Student: The target is acylneuraminate cytidylyltransferase: MSTVAIILARGGSKGIPRKNIIDFCGKPLLAWTIEQCINAKGIDSVWVSSDSEEILSIGESYGAKRIVRDSILANDVATSESGWLHAIDYIEAKIGKIELVIAPQVTSPVRNSSDIENGIEAFKKNQYDSLFSCSVAEDIYFWERKGGGELESINYDWRNRKRRQDHSPQYIENGSFYIFLPEILRKHNNRFGGKIGMVEMEFWKMFEIDSIESLKLCESIMKSFILVQ

The starting design is a 77-residue minibinder: SEFIDLLQEAVYALLKRNYERTEEILEEAVEESDDELVEILKEKFERKYKKNGNLTLKEIVELVEIIAEIIKEDIKQ

A model of the two together, with the target as the first chain:
Amino acid sequence: MSTVAIILARGGSKGIPRKNIIDFCGKPLLAWTIEQCINAKGIDSVWVSSDSEEILSIGESYGAKRIVRDSILANDVATSESGWLHAIDYIEAKIGKIELVIAPQVTSPVRNSSDIENGIEAFKKNQYDSLFSCSVAEDIYFWERKGGGELESINYDWRNRKRRQDHSPQYIENGSFYIFLPEILRKHNNRFGGKIGMVEMEFWKMFEIDSIESLKLCESIMKSFILVQ
Amino acid sequence: SEFIDLLQEAVYALLKRNYERTEEILEEAVEESDDELVEILKEKFERKYKKNGNLTLKEIVELVEIIAEIIKEDIKQ
């Protein structure tokens, strides 16, 4: 039984063309996620699922194994869960039963392999069935506009505003990575199920690339914190 | 190094839009470094903050890019 990383990286993208392989700090964006998984203790193999031969070839050059994904499972309406389910079936047919799936997001590259290791450790120690990475939501206040145009606060009582230290902790699901048992995904068609846990990451690791501005931001954060060493 | 730690705190403060803290850190950074780029960073920040009381995402990215360059140069030395 093995622990596997499954990296979903379709060829098509909205916004930034060929986003998964655009240059990021001198390497293809995808390469960072692959290397972070390869260097994380507790991951036995790293797999890239794509409909793009270019992406699969680049993934292999950085040490990942390929999974060819049917284009219908990689279109604009396909869910991540469908991609993971396909990958799980493919991997188990090749190497036997999967114990644990690590599912990092390529477009959230600001992380260390130790963040993934911390997630795996927390998952096993606390006997979670699924887990998300998060950041603490310090001084972040959400409001929504209701159907009648009225504004309501979501995550605090605007009538009784508390000081920062008096708030209950709140967390941002930052999308950096997920961990789950294959059975959770198969049973629920959902990355979450059973005993759900989380692992905390620094605030500056929460940003996702979806524009030229966020690409530059993430590169600058990488250079300021991760690549300093 | 304490100087790199200080600059990383400035990045954190900018990302949280904590401009009062950012100003404090940049004042300290100018005192701790002879690097002209640190002075340029402080002046760019103050110009935007004093004028508008806020920074756009693009402006924050520009400042973080300068900080990253200062960190890069400090490591080389």

Where do they meet?

Tutor: Mostly along a helical, largely hydrophobic target surface. On binder helix 1, Leu15 nestles among target Phe203, Trp204, Phe207, Leu217 and Ile221, while Tyr12 meets target Phe203. Binder helix 4 runs from target Lys216 to Val228. None of these binders has been made or tested, so structures and outcomes alike are predictions.

Student: Each trial edits the current lead, initially the starting design. Would Lys16Trp help or hurt the interaction?

Tutor: It is predicted to hurt badly. Lys16, on binder helix 1, hydrogen-bonds to the backbone of target Glu138 and rests against Phe203. The variant has no reliable placement, perhaps because a bulky indole cannot reproduce lysine's flexible reach.

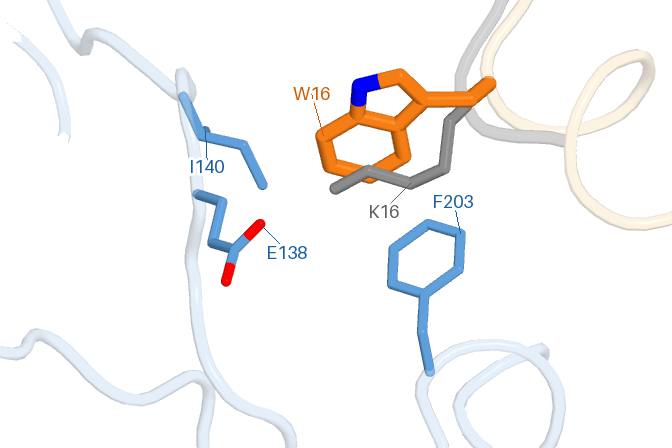
Lys16Trp near target Glu138, Ile140 and Phe203, with the old side chain gray, the new one orange and target residues blue. Each close-up shows one of several predicted models, with close polar atoms joined by dashes; the description keeps to bonds found in a majority of the models.

Student: Summarise the binding consequence of Gln8Phe + Val61Gln + Val64Gln.

Tutor: Greatly reduced predicted binding, with no dependable pose. In binder helix 1, phenylalanine cannot supply Gln8's hydrogen bond to the backbone of target Ser224. In helix 4, the valines covering target Lys216, Leu217 and Ser220 become polar. Either change could matter.

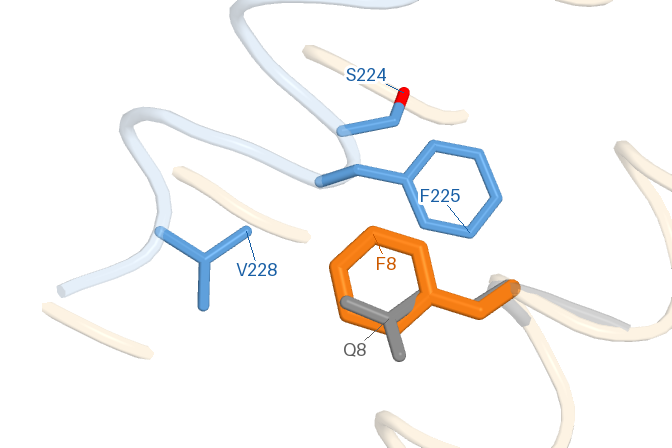
Gln8Phe with target Ser224, Phe225 and Val228.

Student: Is binding lower or higher after Val11Pro + Val64Asp + Glu65Leu?

Tutor: Far lower, as modelled, and the docking is uncertain. Binder Val11 lies against target Phe225 and Val64 against target Ser220, while Glu65 only grazes the site. Proline may disrupt helix 1 and aspartate may bury a charge, but this trial separates neither effect.

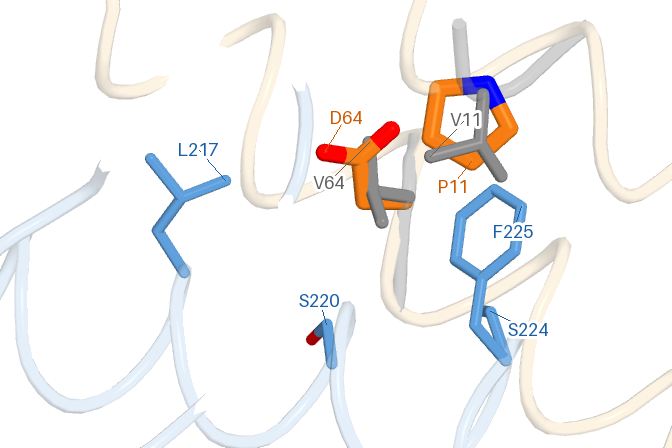
Val11Pro + Val64Asp with target Leu217, Ser220, Ser224 and Phe225.

Student: What does Glu39Pro + Leu57Tyr + Ile75Ala do to affinity?

Tutor: It raises predicted affinity greatly, making this the current lead. On binder helix 4, Leu57 hardly reaches target Glu213, whereas tyrosine lies against both Glu213 and Leu217. Binder Val64 also gains contact with Leu217. Binder Ala75 gives up most of isoleucine's contact with target Val228, and position 39, in helix 3, stays off the interface. The ring's broader coverage is a plausible cause, though the edits share the credit.

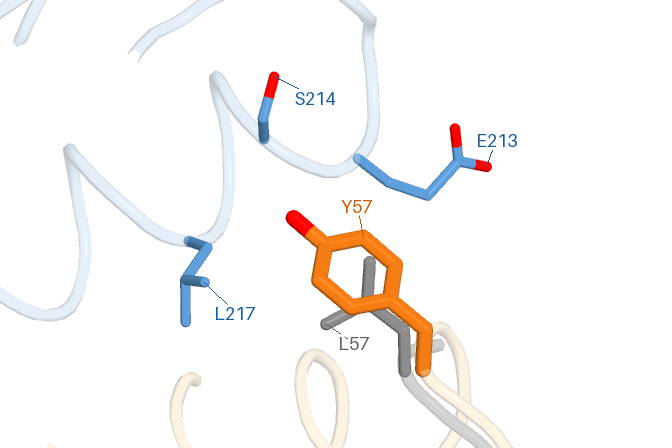
Leu57Tyr with target Glu213, Ser214 and Leu217.

Student: Would Tyr57His bind better or worse than the current lead?

Tutor: Much worse, by prediction. Histidine still meets target Glu213 but loses Leu217, as do binder Leu15 and Val64. The smaller, more polar ring seems unable to sustain the hydrophobic cluster around that leucine.

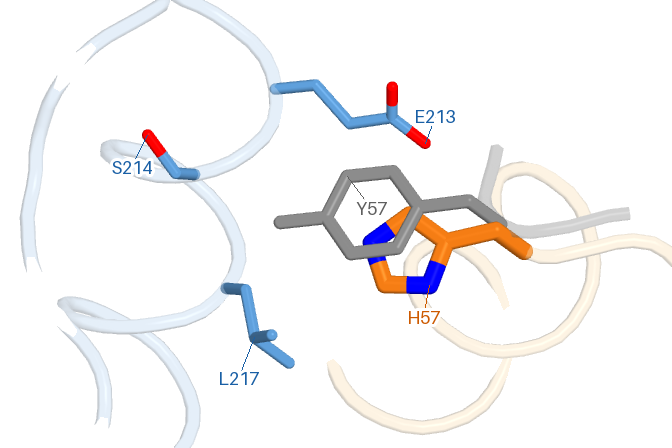
Tyr57His with target Glu213, Ser214 and Leu217.

Student: Predict the effect of Ile4Phe + Gln8Met + Val61Met on complex formation.

Tutor: It is predicted to be strongly disfavoured, with no clear bound arrangement. Binder Ile4 contacts target Val228, and Val61 contacts target Lys216 and Leu217, so larger replacements might crowd both spots. Methionine also lacks the hydrogen-bonding amide of binder Gln8.

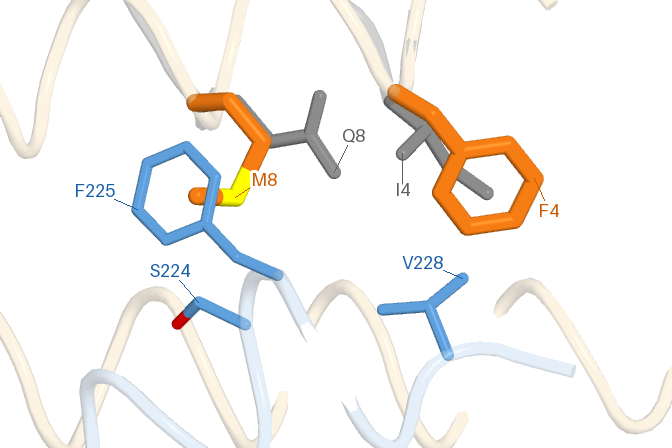
Gln8Met + Ile4Phe with target Ser224, Phe225 and Val228.

Student: Would Val11Ile + Glu65Arg + Ile71Phe help or hurt?

Tutor: Hurt severely, in the prediction, leaving the pose unresolved. In the current lead, binder Val11 meets target Phe225, Glu65 meets target Lys216, and Ile71, on helix 4, meets target Ser224 and Val228. The extra bulk may not fit, and arginine could repel that lysine.

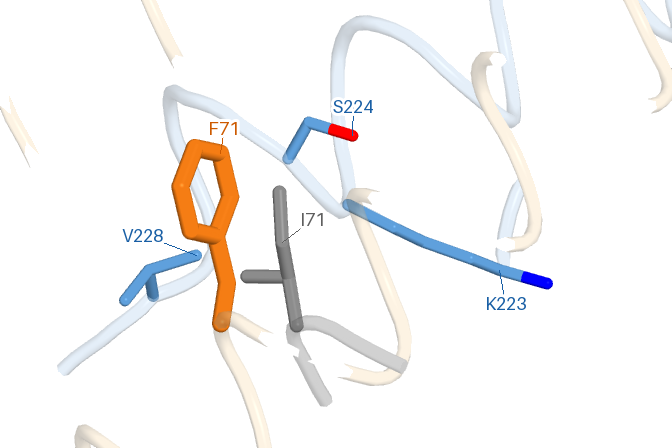
Ile71Phe with target Lys223, Ser224 and Val228.

Student: Summarise what Ala68Leu means for binding.

Tutor: Sharply reduced computed binding. Ala68, on binder helix 4, sits against target Ser220. Leucine yields no trustworthy pose, suggesting that the helices approach too closely here for a large side chain.

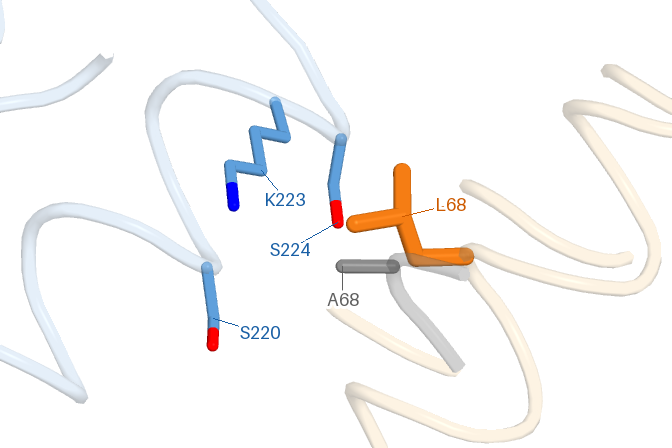
Ala68Leu with target Ser220, Lys223 and Ser224.

Student: Is binding lower or higher with Val64Met + Glu65Leu + Ile71His?

Tutor: It is expected to be much lower, with no settled placement. Methionine may crowd target Leu217, leucine removes a negative charge beside target Lys216, and histidine brings polarity toward target Val228. Their individual costs are unknown.

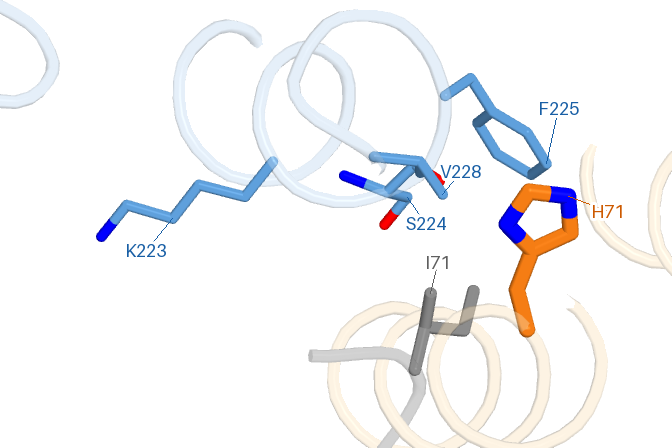
Ile71His with target Lys223, Ser224, Phe225 and Val228.

Student: What does Leu26Ile do to affinity?

Tutor: It raises computed affinity and joins the current lead. Neither side chain, in binder helix 2, makes lasting target contact, and binder Lys16 loses its hydrogen bond to target Glu138. The contacts don't explain this gain.

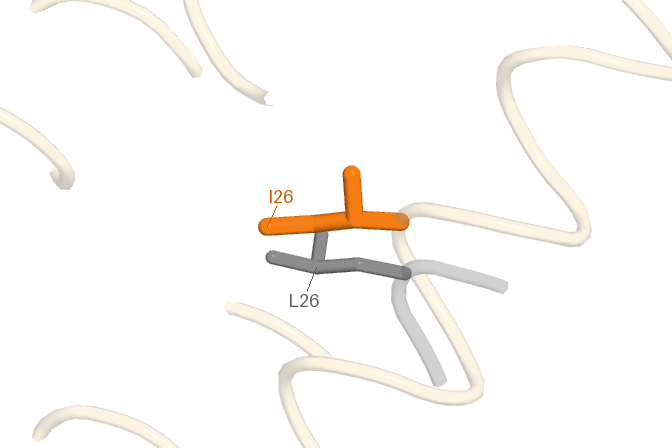
Leu26Ile, with no target residue close enough to draw.

Student: Would Glu27Asp + Lys50Gly + Lys72Gln bind better or worse than the current lead?

Tutor: Better, as modelled, and all three are carried forward. On binder helix 4, Lys72 has no persistent partner, whereas glutamine hydrogen-bonds to the backbones of target Lys223 and Leu227 and leans on Lys223. An amide both donates and accepts hydrogen bonds, which may suit exposed backbone. Binder Lys16 regains its bond to target Glu138, while Val64 loses target Ser220. Binder positions 27, in helix 2, and 50, in a loop, remain off the interface but could contribute indirectly.

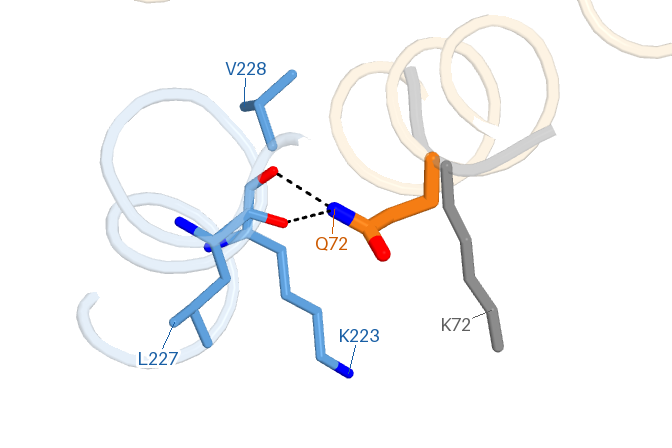
Lys72Gln with target Lys223, Leu227 and Val228.

Student: Predict how Val61Leu + Glu65Phe + Ile71Gln affects complex formation.

Tutor: It is predicted to be heavily disfavoured, and the new contacts are uncertain. The first two edits add bulk near target Lys216, while the third puts a polar group where isoleucine covers target Val228. Any of them could spoil the fit.

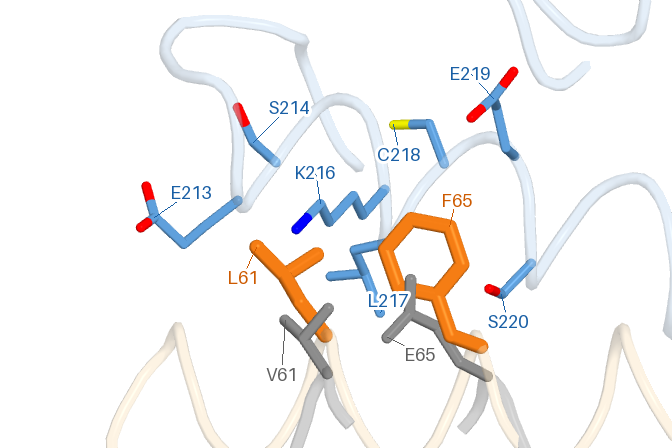
Val61Leu + Glu65Phe with target Glu213, Lys216, Leu217 and Ser220 among the residues drawn.

Student: Would Tyr57Glu + Lys58Arg + Ala75Glu help or hurt?

Tutor: Hurt, according to the prediction. Binder Arg58 turns a glancing contact with target Glu213 into a salt bridge. Binder Glu75 engages target Val228 and Gln229, which alanine only brushes, and hydrogen-bonds to the latter's backbone. But binder Glu57 loses tyrosine's hold on target Glu213 and Leu217, which plausibly outweighs those additions.

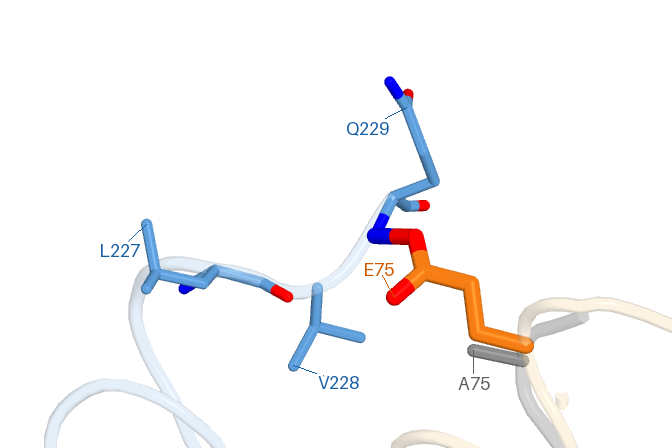
Ala75Glu with target Leu227, Val228 and Gln229.

Student: Summarise the consequence of Val64Ile + Glu65Met + Ile71Gln.

Tutor: Much weaker predicted binding, without a convincing pose. The original binder residues contact target Leu217, Lys216, and Ser224 with Val228, respectively. Added bulk, lost charge or added polarity could each be responsible.

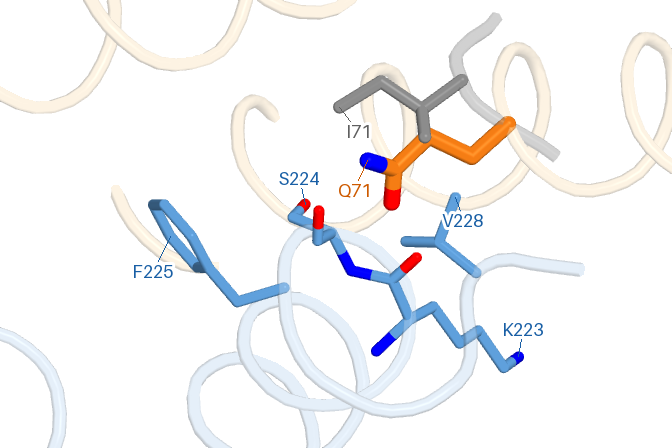
Ile71Gln with target Lys223, Ser224, Phe225 and Val228.

Student: Is binding lower or higher after Gln8Ala?

Tutor: Far lower, as computed. Alanine still touches target Phe225, but the hydrogen bond to the backbone of Ser224 disappears, and binder Ile71 loses target Val228. This single edit suggests that the amide anchors this end of the interface.

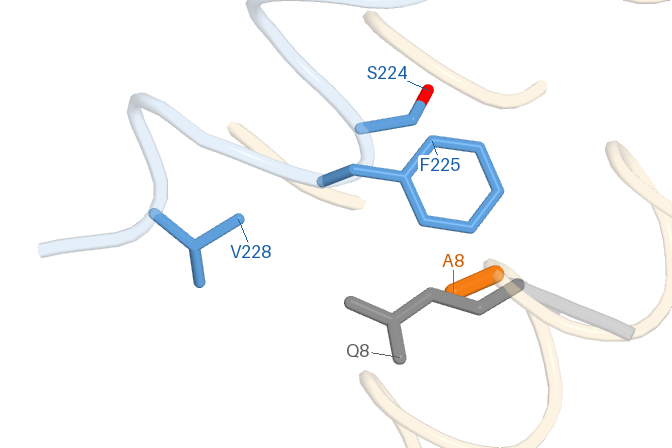
Gln8Ala with target Ser224, Phe225 and Val228.

Student: What does Gln8Tyr + Tyr57Val + Gln72Met do to affinity?

Tutor: It reduces expected affinity drastically, and no reliable pose emerges. The binder loses both glutamines that bond to target backbone, plus the ring covering target Leu217. All three losses may contribute.

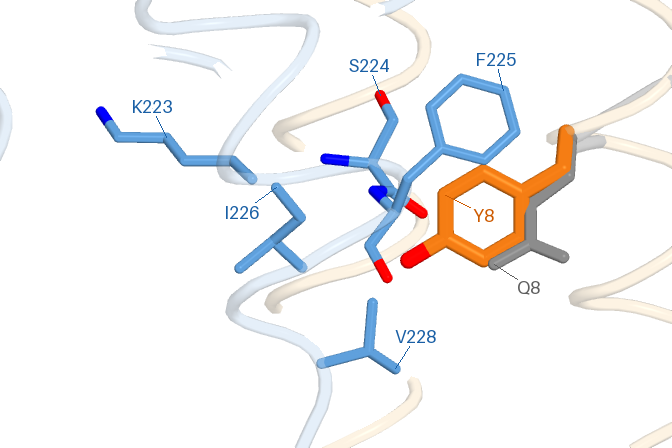
Gln8Tyr with target Lys223, Ser224, Phe225, Ile226 and Val228.

Student: Which design is best overall?

Tutor: The one carrying Leu26Ile + Glu27Asp + Glu39Pro + Lys50Gly + Leu57Tyr + Lys72Gln + Ile75Ala. It has a confidently modelled interface and is predicted to bind far better than the start.

Its sequence is: SEFIDLLQEAVYALLKRNYERTEEIIDEAVEESDDELVPILKEKFERKYGKNGNLTYKEIVELVEIIAEIIQEDAKQ

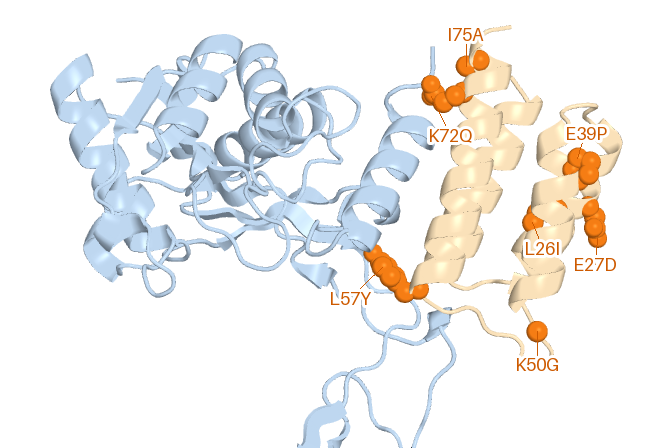
The whole final complex, with the target pale blue, the binder pale orange and side chains that differ from the start as orange spheres.

Student: What does this target want from a binder?

Tutor: The predictions favour close hydrophobic packing edged by hydrogen bonds to target backbone. On binder helix 1, that means Gln8 bonding to target Ser224 and Lys16 reaching target Glu138, with Ile4, Val11, Tyr12 and Leu15 providing nonpolar surface. On binder helix 4, they favour tyrosine at 57 and compact valines at 61 and 64 around target Leu217, a small alanine at 68, and Glu65, Ile71 and Gln72 along the same face.

They disfavour removing the amide at binder position 8, replacing the tyrosine at 57 with something smaller, or adding bulk at 16 or 68. Larger or more polar residues at 61, 64 and 71 also look risky, although that evidence, like the evidence for 65 and 72, comes only from combined edits.